# Changes to a nanobody designed against a KTSC domain-containing protein

The target was a KTSC domain-containing protein from Sphingobacteriaceae.

Target sequence: MLKEATITLRGKTTTIKYIVVGVDKIDHAIVTWENGERTTFYKGLYGVKNRWETKDMPADLIDLLSEIFEKETPVQMDVDIYG

Starting nanobody, numbered sequentially along the chain: QVQLVESGGGLVQAGGSLRLSCAVSGRTSSINAMGWFRQAPGKEREFVAGILSVLGMTYVADSAKGRFTISRDNAKNSVYLQMDSLKPEDTALYYCAADAQDGGYIRFSADYDYYWGQGTQVTVSS

Computed backbone of the complex, before any changes:
Amino acid sequence: MLKEATITLRGKTTTIKYIVVGVDKIDHAIVTWENGERTTFYKGLYGVKNRWETKDMPADLIDLLSEIFEKETPVQMDVDIYG
Amino acid sequence: QVQLVESGGGLVQAGGSLRLSCAVSGRTSSINAMGWFRQAPGKEREFVAGILSVLGMTYVADSAKGRFTISRDNAKNSVYLQMDSLKPEDTALYYCAADAQDGGYIRFSADYDYYWGQGTQVTVSS
Repeated sequence: MLKEATITLRGKTTTIKYIVVGVDKIDHAIVTWENGERTTFYKGLYGVKNRWETKDMPADLIDLLSEIFEKETPVQMDVDIYG
Repeated sequence: QVQLVESGGGLVQAGGSLRLSCAVSGRTSSINAMGWFRQAPGKEREFVAGILSVLGMTYVADSAKGRFTISRDNAKNSVYLQMDSLKPEDTALYYCAADAQDGGYIRFSADYDYYWGQGTQVTVSS
């Protein structure tokens, strides 16, 4: 089932529909915008952990969406933080 | 509960085609995704192709890309795997799988806790 989120960026609010999908170890998110267009974001596309990216998107949008998508994926315990 | 029955397997020569079918029954409205997996003797079960219930998007493993196509017929509660340009290395027991977990994350992976069919054998001779 598609999830919904309301995002606010630069004072403008929009609603997106999205789903997070994993194929083996490759995670991605498919977003449907209010105008019906779809965009796919890939986790770690450019090697940054937990960052969900696609081509030609502003960094502030990427950061905001990455937080949303990370909440849908299983929580990872990072045992290397202290050891 | 969800029940899955595969059919359409058989013996085929290399370069040939087969169409696998998966009939789905039970609580079909709870299914978020369907997939095909395969297991050759002595090998681990591997992902072949998957389809989302929402958006109808499909995914195909690299080994089958360009040769296999997954599709769904909602009226018949069935999922199909069209297999073209078959190779001897495609010989395996093919399983239909259904993901009915309630969440915002859909996963296509052989180690995931799907509802599984019993499998249909595909044998490709040279």

All structures and binding outcomes were computed predictions, not measurements.

## CDR2 and CDR3 along the target's strands

Leu52 to Ile, Val54 to Glu and Gly104 to Arg in the nanobody: a worse predicted binder. Ile52 kept the contact with target Val21, and Glu54 added hydrogen bonds to the backbone of target Met1 and Leu2. Arg104 formed a salt bridge with target Glu72, but lay near the like charge of target Lys3 and lost glycine's backbone hydrogen bond with target Val20, which may have outweighed the gains. The starting design remained the parent.

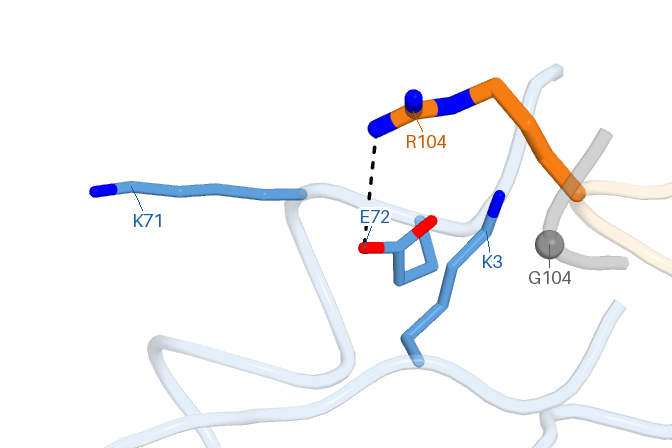
Gly104 to Arg near target Lys3 and Glu72, with the old residue gray, the new one orange and target residues blue. Here and below, any dashes link polar atoms that lie close in one sampled model; the text counts only contacts that most of the models share.

With Leu52 to Ile, Val54 to Glu and Ile106 to Val, the modelled complex seemed more tightly bound. Position 52 had touched target Val21, and position 106 target Ile19; now each touched both, suggesting that β-branched side chains suited this hydrophobic strand. Val106 retained backbone hydrogen bonds with target Val20 and Gly22, and Glu54, like valine, lay against target Leu2. This candidate became the parent.

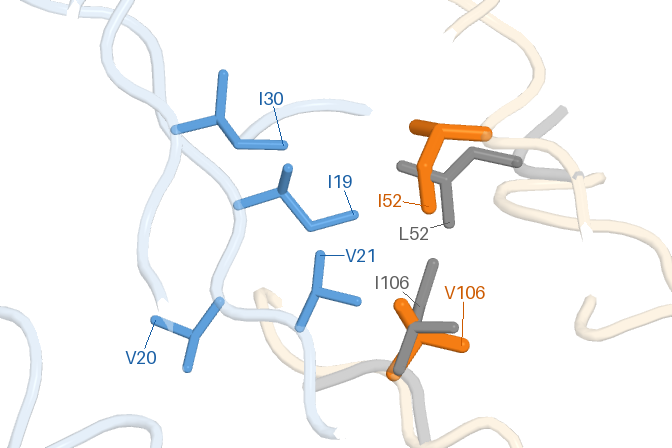
Ile106 to Val and Leu52 to Ile beside target Ile19, Val20 and Val21.

Tyr114 to Trp was predicted to improve binding, and was carried forward. Neither residue at this CDR3 position touched the target steadily, so contacts did not explain the gain.

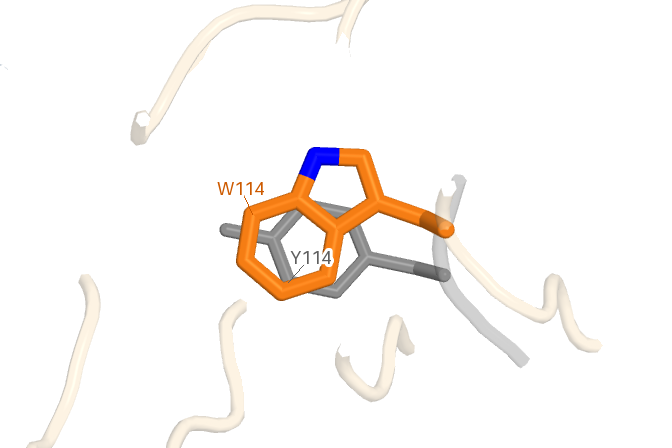
Tyr114 to Trp, with no target residue close enough to draw.

As a result of Asn32 to Lys, Met57 to Glu and Gly104 to Arg, predicted affinity increased. In CDR1, position 32 exchanged a hydrogen bond to target Met1 for packing against target Ile19, while Glu57 kept methionine's contact with target Ile30. This time Arg104 preserved the backbone bond with target Val20. It also hydrogen-bonded to target Tyr18 and the backbone of target Lys3 and Glu4, and formed a salt bridge with target Glu72. Arginine's value therefore seemed to depend on its surroundings, although its contribution was not isolated. All three changes entered the parent.

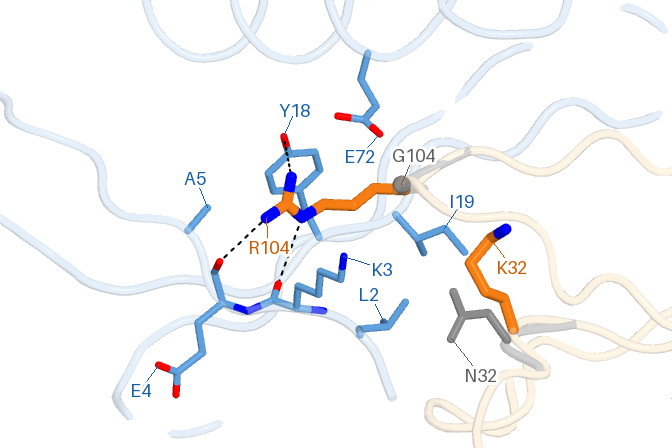
Gly104 to Arg and Asn32 to Lys among target Lys3, Glu4, Tyr18, Ile19 and Glu72.

Gly103 to Val, Tyr105 to Pro and Arg107 to Ala: a far worse predicted binder, and not retained. In the parent, Tyr105 lay against target Val20 and Thr73, and Arg107 against target Gly22. The candidate could not be placed reliably; losing a glycine and adding a proline may have distorted CDR3.

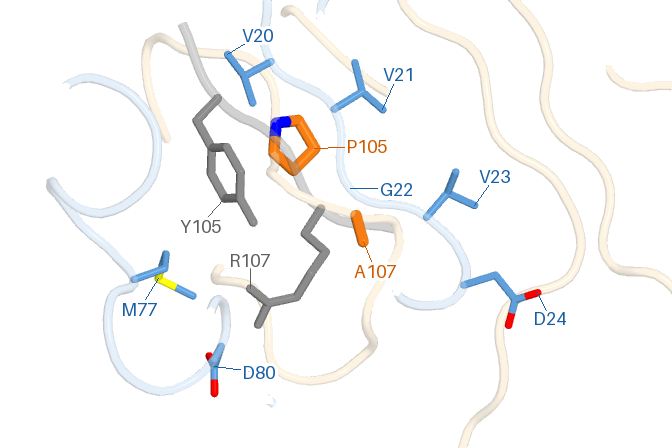
Tyr105 to Pro and Arg107 to Ala, laid onto the parent's pose near target Val20 through Asp24.

With Leu55 to Trp, Arg104 to Pro and Arg107 to Thr, the modelled complex seemed much more loosely bound. Trp55 added contact with target Ile19, and Thr107 a hydrogen bond to target Gly22. Pro104, however, lacked arginine's side-chain hydrogen bonds and salt bridge, and Glu54 lost its salt bridge with target Lys17. The extra packing apparently could not compensate, and the parent stood.

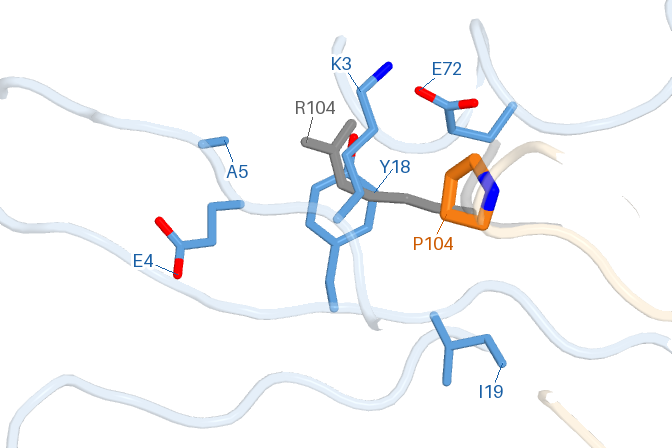
Arg104 to Pro beside target Lys3, Tyr18 and Glu72.

Ser53 to Val had essentially no effect on predicted binding and was not kept. Serine made no steady target contact, and valine only grazed target Met1.

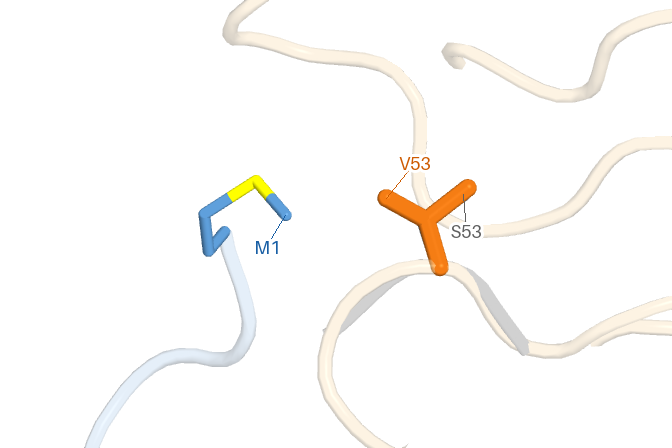
Ser53 to Val near target Met1.

As a result of Leu55 to Phe, Arg104 to Tyr and Asp113 to His, predicted affinity fell sharply. Phe55 kept leucine's contacts with target Leu2, Ile30 and Arg38, and position 113 stayed out of steady contact. Tyr104 rested against the target's N-terminus but had no charge to pair with target Glu72, a plausible cost. The salt bridge from Glu54 to target Lys17 also disappeared, and the candidate was dropped.

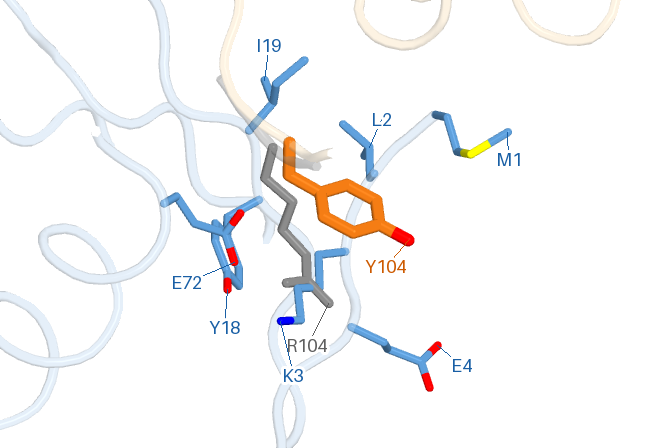
Arg104 to Tyr among target Met1, Leu2, Lys3 and Glu72.

## The sheet face around target Val21, His28 and Ile30

Tyr59 to Met, Val106 to Tyr and Tyr112 to Gln: a far worse predicted binder, also dropped. No dependable pose emerged. Methionine could not reproduce the hydrogen bond from Tyr59's hydroxyl to target His28, and Tyr106 may have been too large for valine's place against target Ile19 and Val21. Tyr112 had made no steady contact.

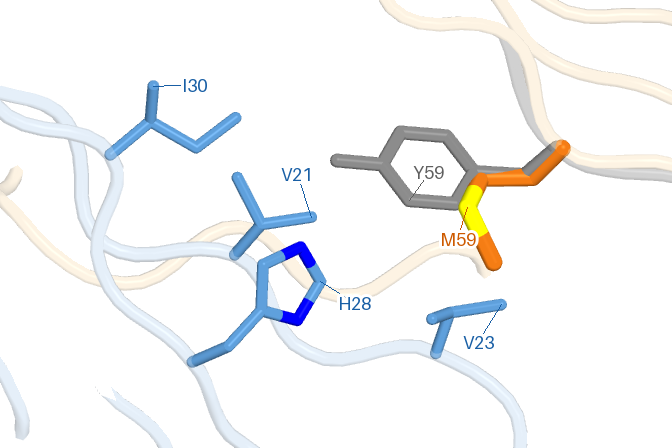
Tyr59 to Met, laid onto the parent's pose beside target Val21, Val23 and His28.

With Ile52 to Tyr, Arg104 to Lys and Tyr105 to Leu, the complex was predicted to be much more loosely bound. Its geometry was uncertain. Tyr52 might have crowded target Ile19, while Lys104 kept arginine's charge but offered fewer hydrogen-bond donors. The parent was retained.

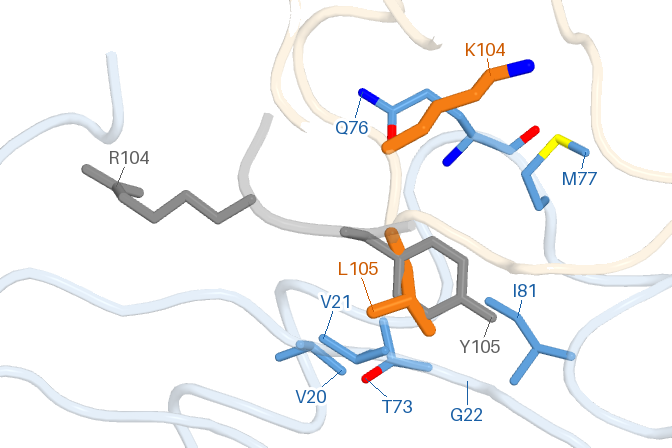
Arg104 to Lys and Tyr105 to Leu, laid onto the parent's pose near target Val20 and Thr73.

Glu57 to Ile left predicted binding about the same and was not adopted. Isoleucine touched target Ile30, as glutamate and methionine had, suggesting that this contact did not require a charge.

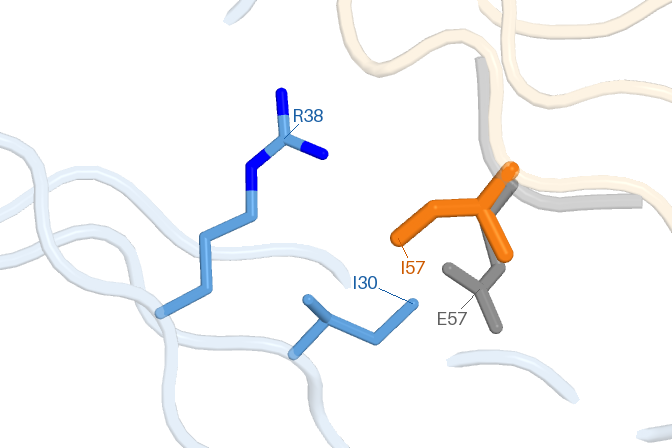
Glu57 to Ile beside target Ile30 and Arg38.

As a result of Glu57 to Arg, Tyr59 to His and Tyr105 to His, predicted affinity decreased greatly. The candidate had no reliable placement and was discarded. The smaller, more polar histidines may have covered target Val20, Val21 and Val23 less well than the tyrosines, and target Arg38 might have repelled Arg57.

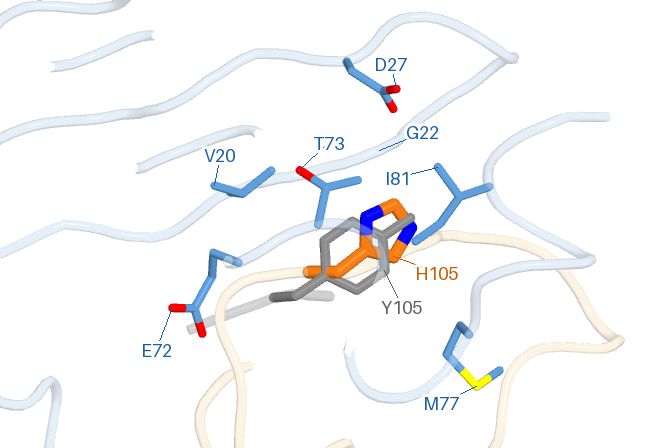
Tyr105 to His, laid onto the parent's pose near target Val20, Asp27 and Thr73.

Ile52 to Arg, Glu57 to Gln and Tyr112 to His: a much poorer predicted binder, leaving the parent in place. The pose was again unresolved. Because position 57 had tolerated varied side chains and Tyr112 lacked steady contact, a long, charged Arg52 beside hydrophobic target Ile19 was a plausible but unproven cause.

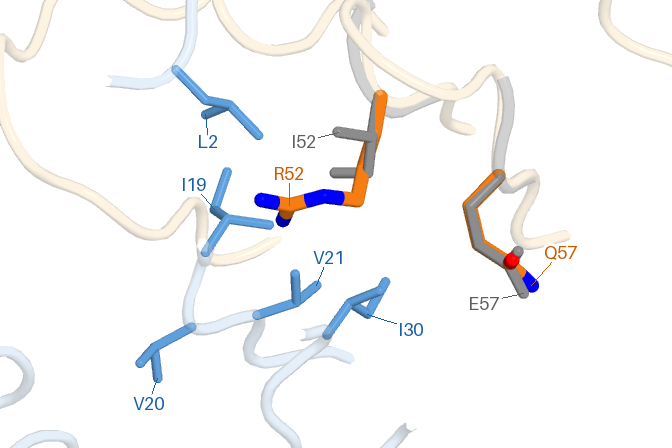
Ile52 to Arg and Glu57 to Gln, laid onto the parent's pose near target Ile19, Val21 and Ile30.

## The loops around the target's N-terminus and Val20

With Ser29 to Phe, the modelled complex seemed about as tightly bound. Both residues made a backbone hydrogen bond with target Met1, which presumably depended little on the side chain. The parent kept Ser29.

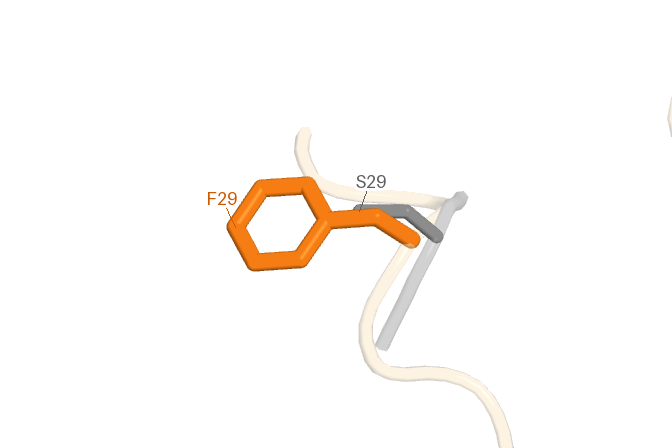
Ser29 to Phe, with no target residue near enough to draw.

Ile52 to Leu, Arg104 to Tyr and Tyr105 to Leu greatly weakened predicted binding. Contact at position 52 moved from target Ile19 to target Val21. Tyr104 lost arginine's links to target Tyr18 and Glu72, and Leu105 touched target Val20 but no longer target Thr73. CDR3 thus appeared to lose its hold on the target's helix, and the changes were not kept.

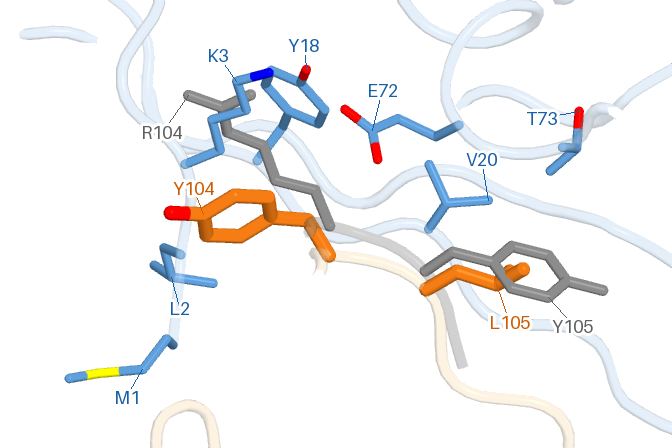
Arg104 to Tyr and Tyr105 to Leu among target Tyr18, Val20, Glu72 and Thr73.

As a result of Leu55 to Arg, Arg104 to Gly and Tyr105 to Val, predicted affinity dropped steeply. Arg55 gained a hydrogen bond to target Thr32 but brought positive charge close to target Arg38. Gly104 retained only backbone bonds, and Val105 did not reach target Thr73. Repulsion and lost contacts may both have contributed; the parent was unchanged.

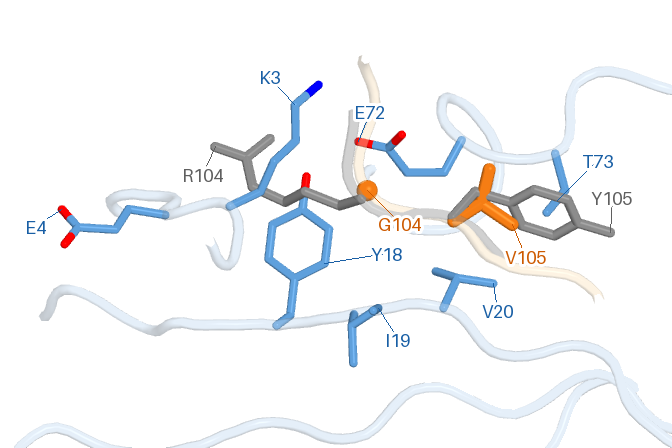
Arg104 to Gly and Tyr105 to Val near target Tyr18, Val20, Glu72 and Thr73.

Lys32 to Trp: a far worse predicted binder, and not adopted. Tryptophan lay against target Met1 instead of target Ile19. Ile52 also lost contact with target Ile19, Ser29 its bond with target Met1, and Glu54 its salt bridge with target Lys17. The bulky ring seemed to unsettle its neighbours more than a new salt bridge between Glu57 and target Arg38 could offset.

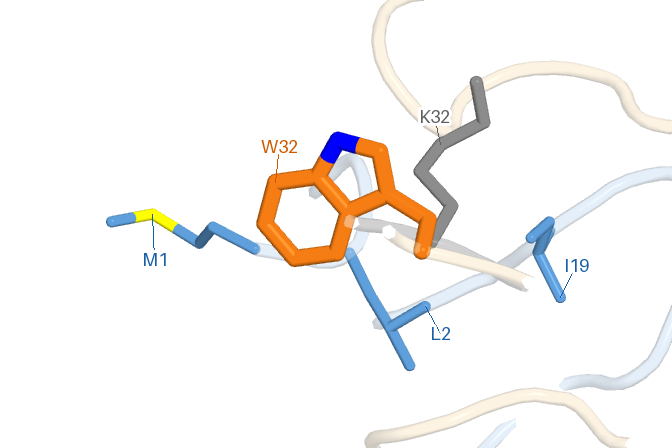
Lys32 to Trp beside target Met1, Leu2 and Ile19.

With Ser29 to Ala, Glu54 to Lys and Tyr105 to Asp, the modelled complex seemed far more loosely bound. The pose shifted, and Ala29 and Lys54 only brushed target Met1. The charge reversal at position 54 removed the pairing with target Lys17. Asp105 formed a salt bridge with target Lys3 but lost contact with target Thr73, possibly drawing CDR3 out of position. The candidate was discarded.

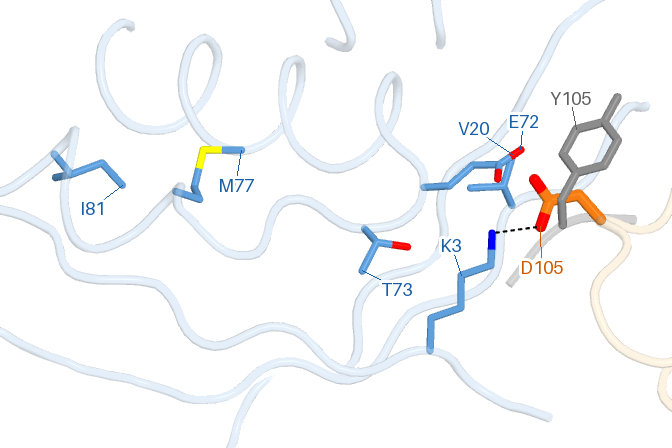
Tyr105 to Asp near target Lys3, Val20 and Thr73.

## The interface as a whole

The best design was the fourth candidate, predicted to bind far better than the starting nanobody. It carried Asn32 to Lys, Leu52 to Ile, Val54 to Glu, Met57 to Glu, Gly104 to Arg, Ile106 to Val and Tyr114 to Trp.

Final sequence: QVQLVESGGGLVQAGGSLRLSCAVSGRTSSIKAMGWFRQAPGKEREFVAGIISELGETYVADSAKGRFTISRDNAKNSVYLQMDSLKPEDTALYYCAADAQDGRYVRFSADYDWYWGQGTQVTVSS

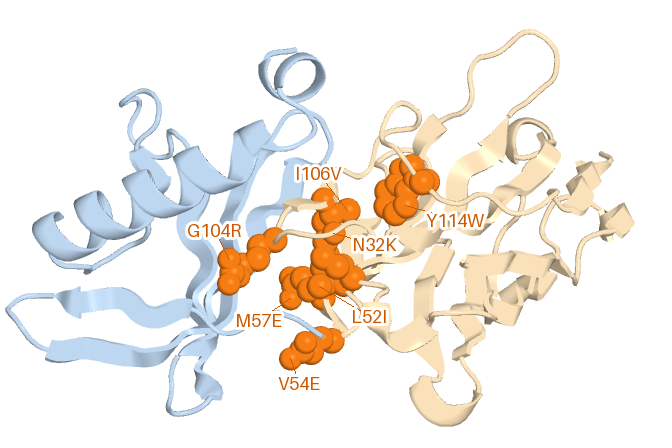
The final complex, with the target pale blue, the nanobody pale orange and side chains that differ from the start as orange spheres.

The predictions favored a CDR3 whose backbone, at positions 104, 106 and 108, paired with target Val20 and Gly22. Side-chain preferences were mostly inferred from combined changes. They pointed to arginine at 104 for target Tyr18 and Glu72, tyrosine at 105 for target Val20 and Thr73, and an acid at 54 for target Lys17. Compact hydrophobic residues suited positions 52 and 106, against target Ile19, and position 55, against target Leu2 and Ile30. Tyr59 hydrogen-bonded to target His28 and covered target Val23 together with Phe47 and Phe108, neither of which was varied. Tryptophan was favored at 114 without an evident contact, while positions 29, 53 and 57 tolerated the single changes tried.

The predictions disfavored tryptophan at 32, along with combinations that replaced Tyr59, Arg104 or Tyr105, put large or positive side chains at 52 or 55, enlarged Val106, or reversed the charge at 54. New salt bridges did not rescue predicted binding when the surrounding packing and hydrogen bonds were lost.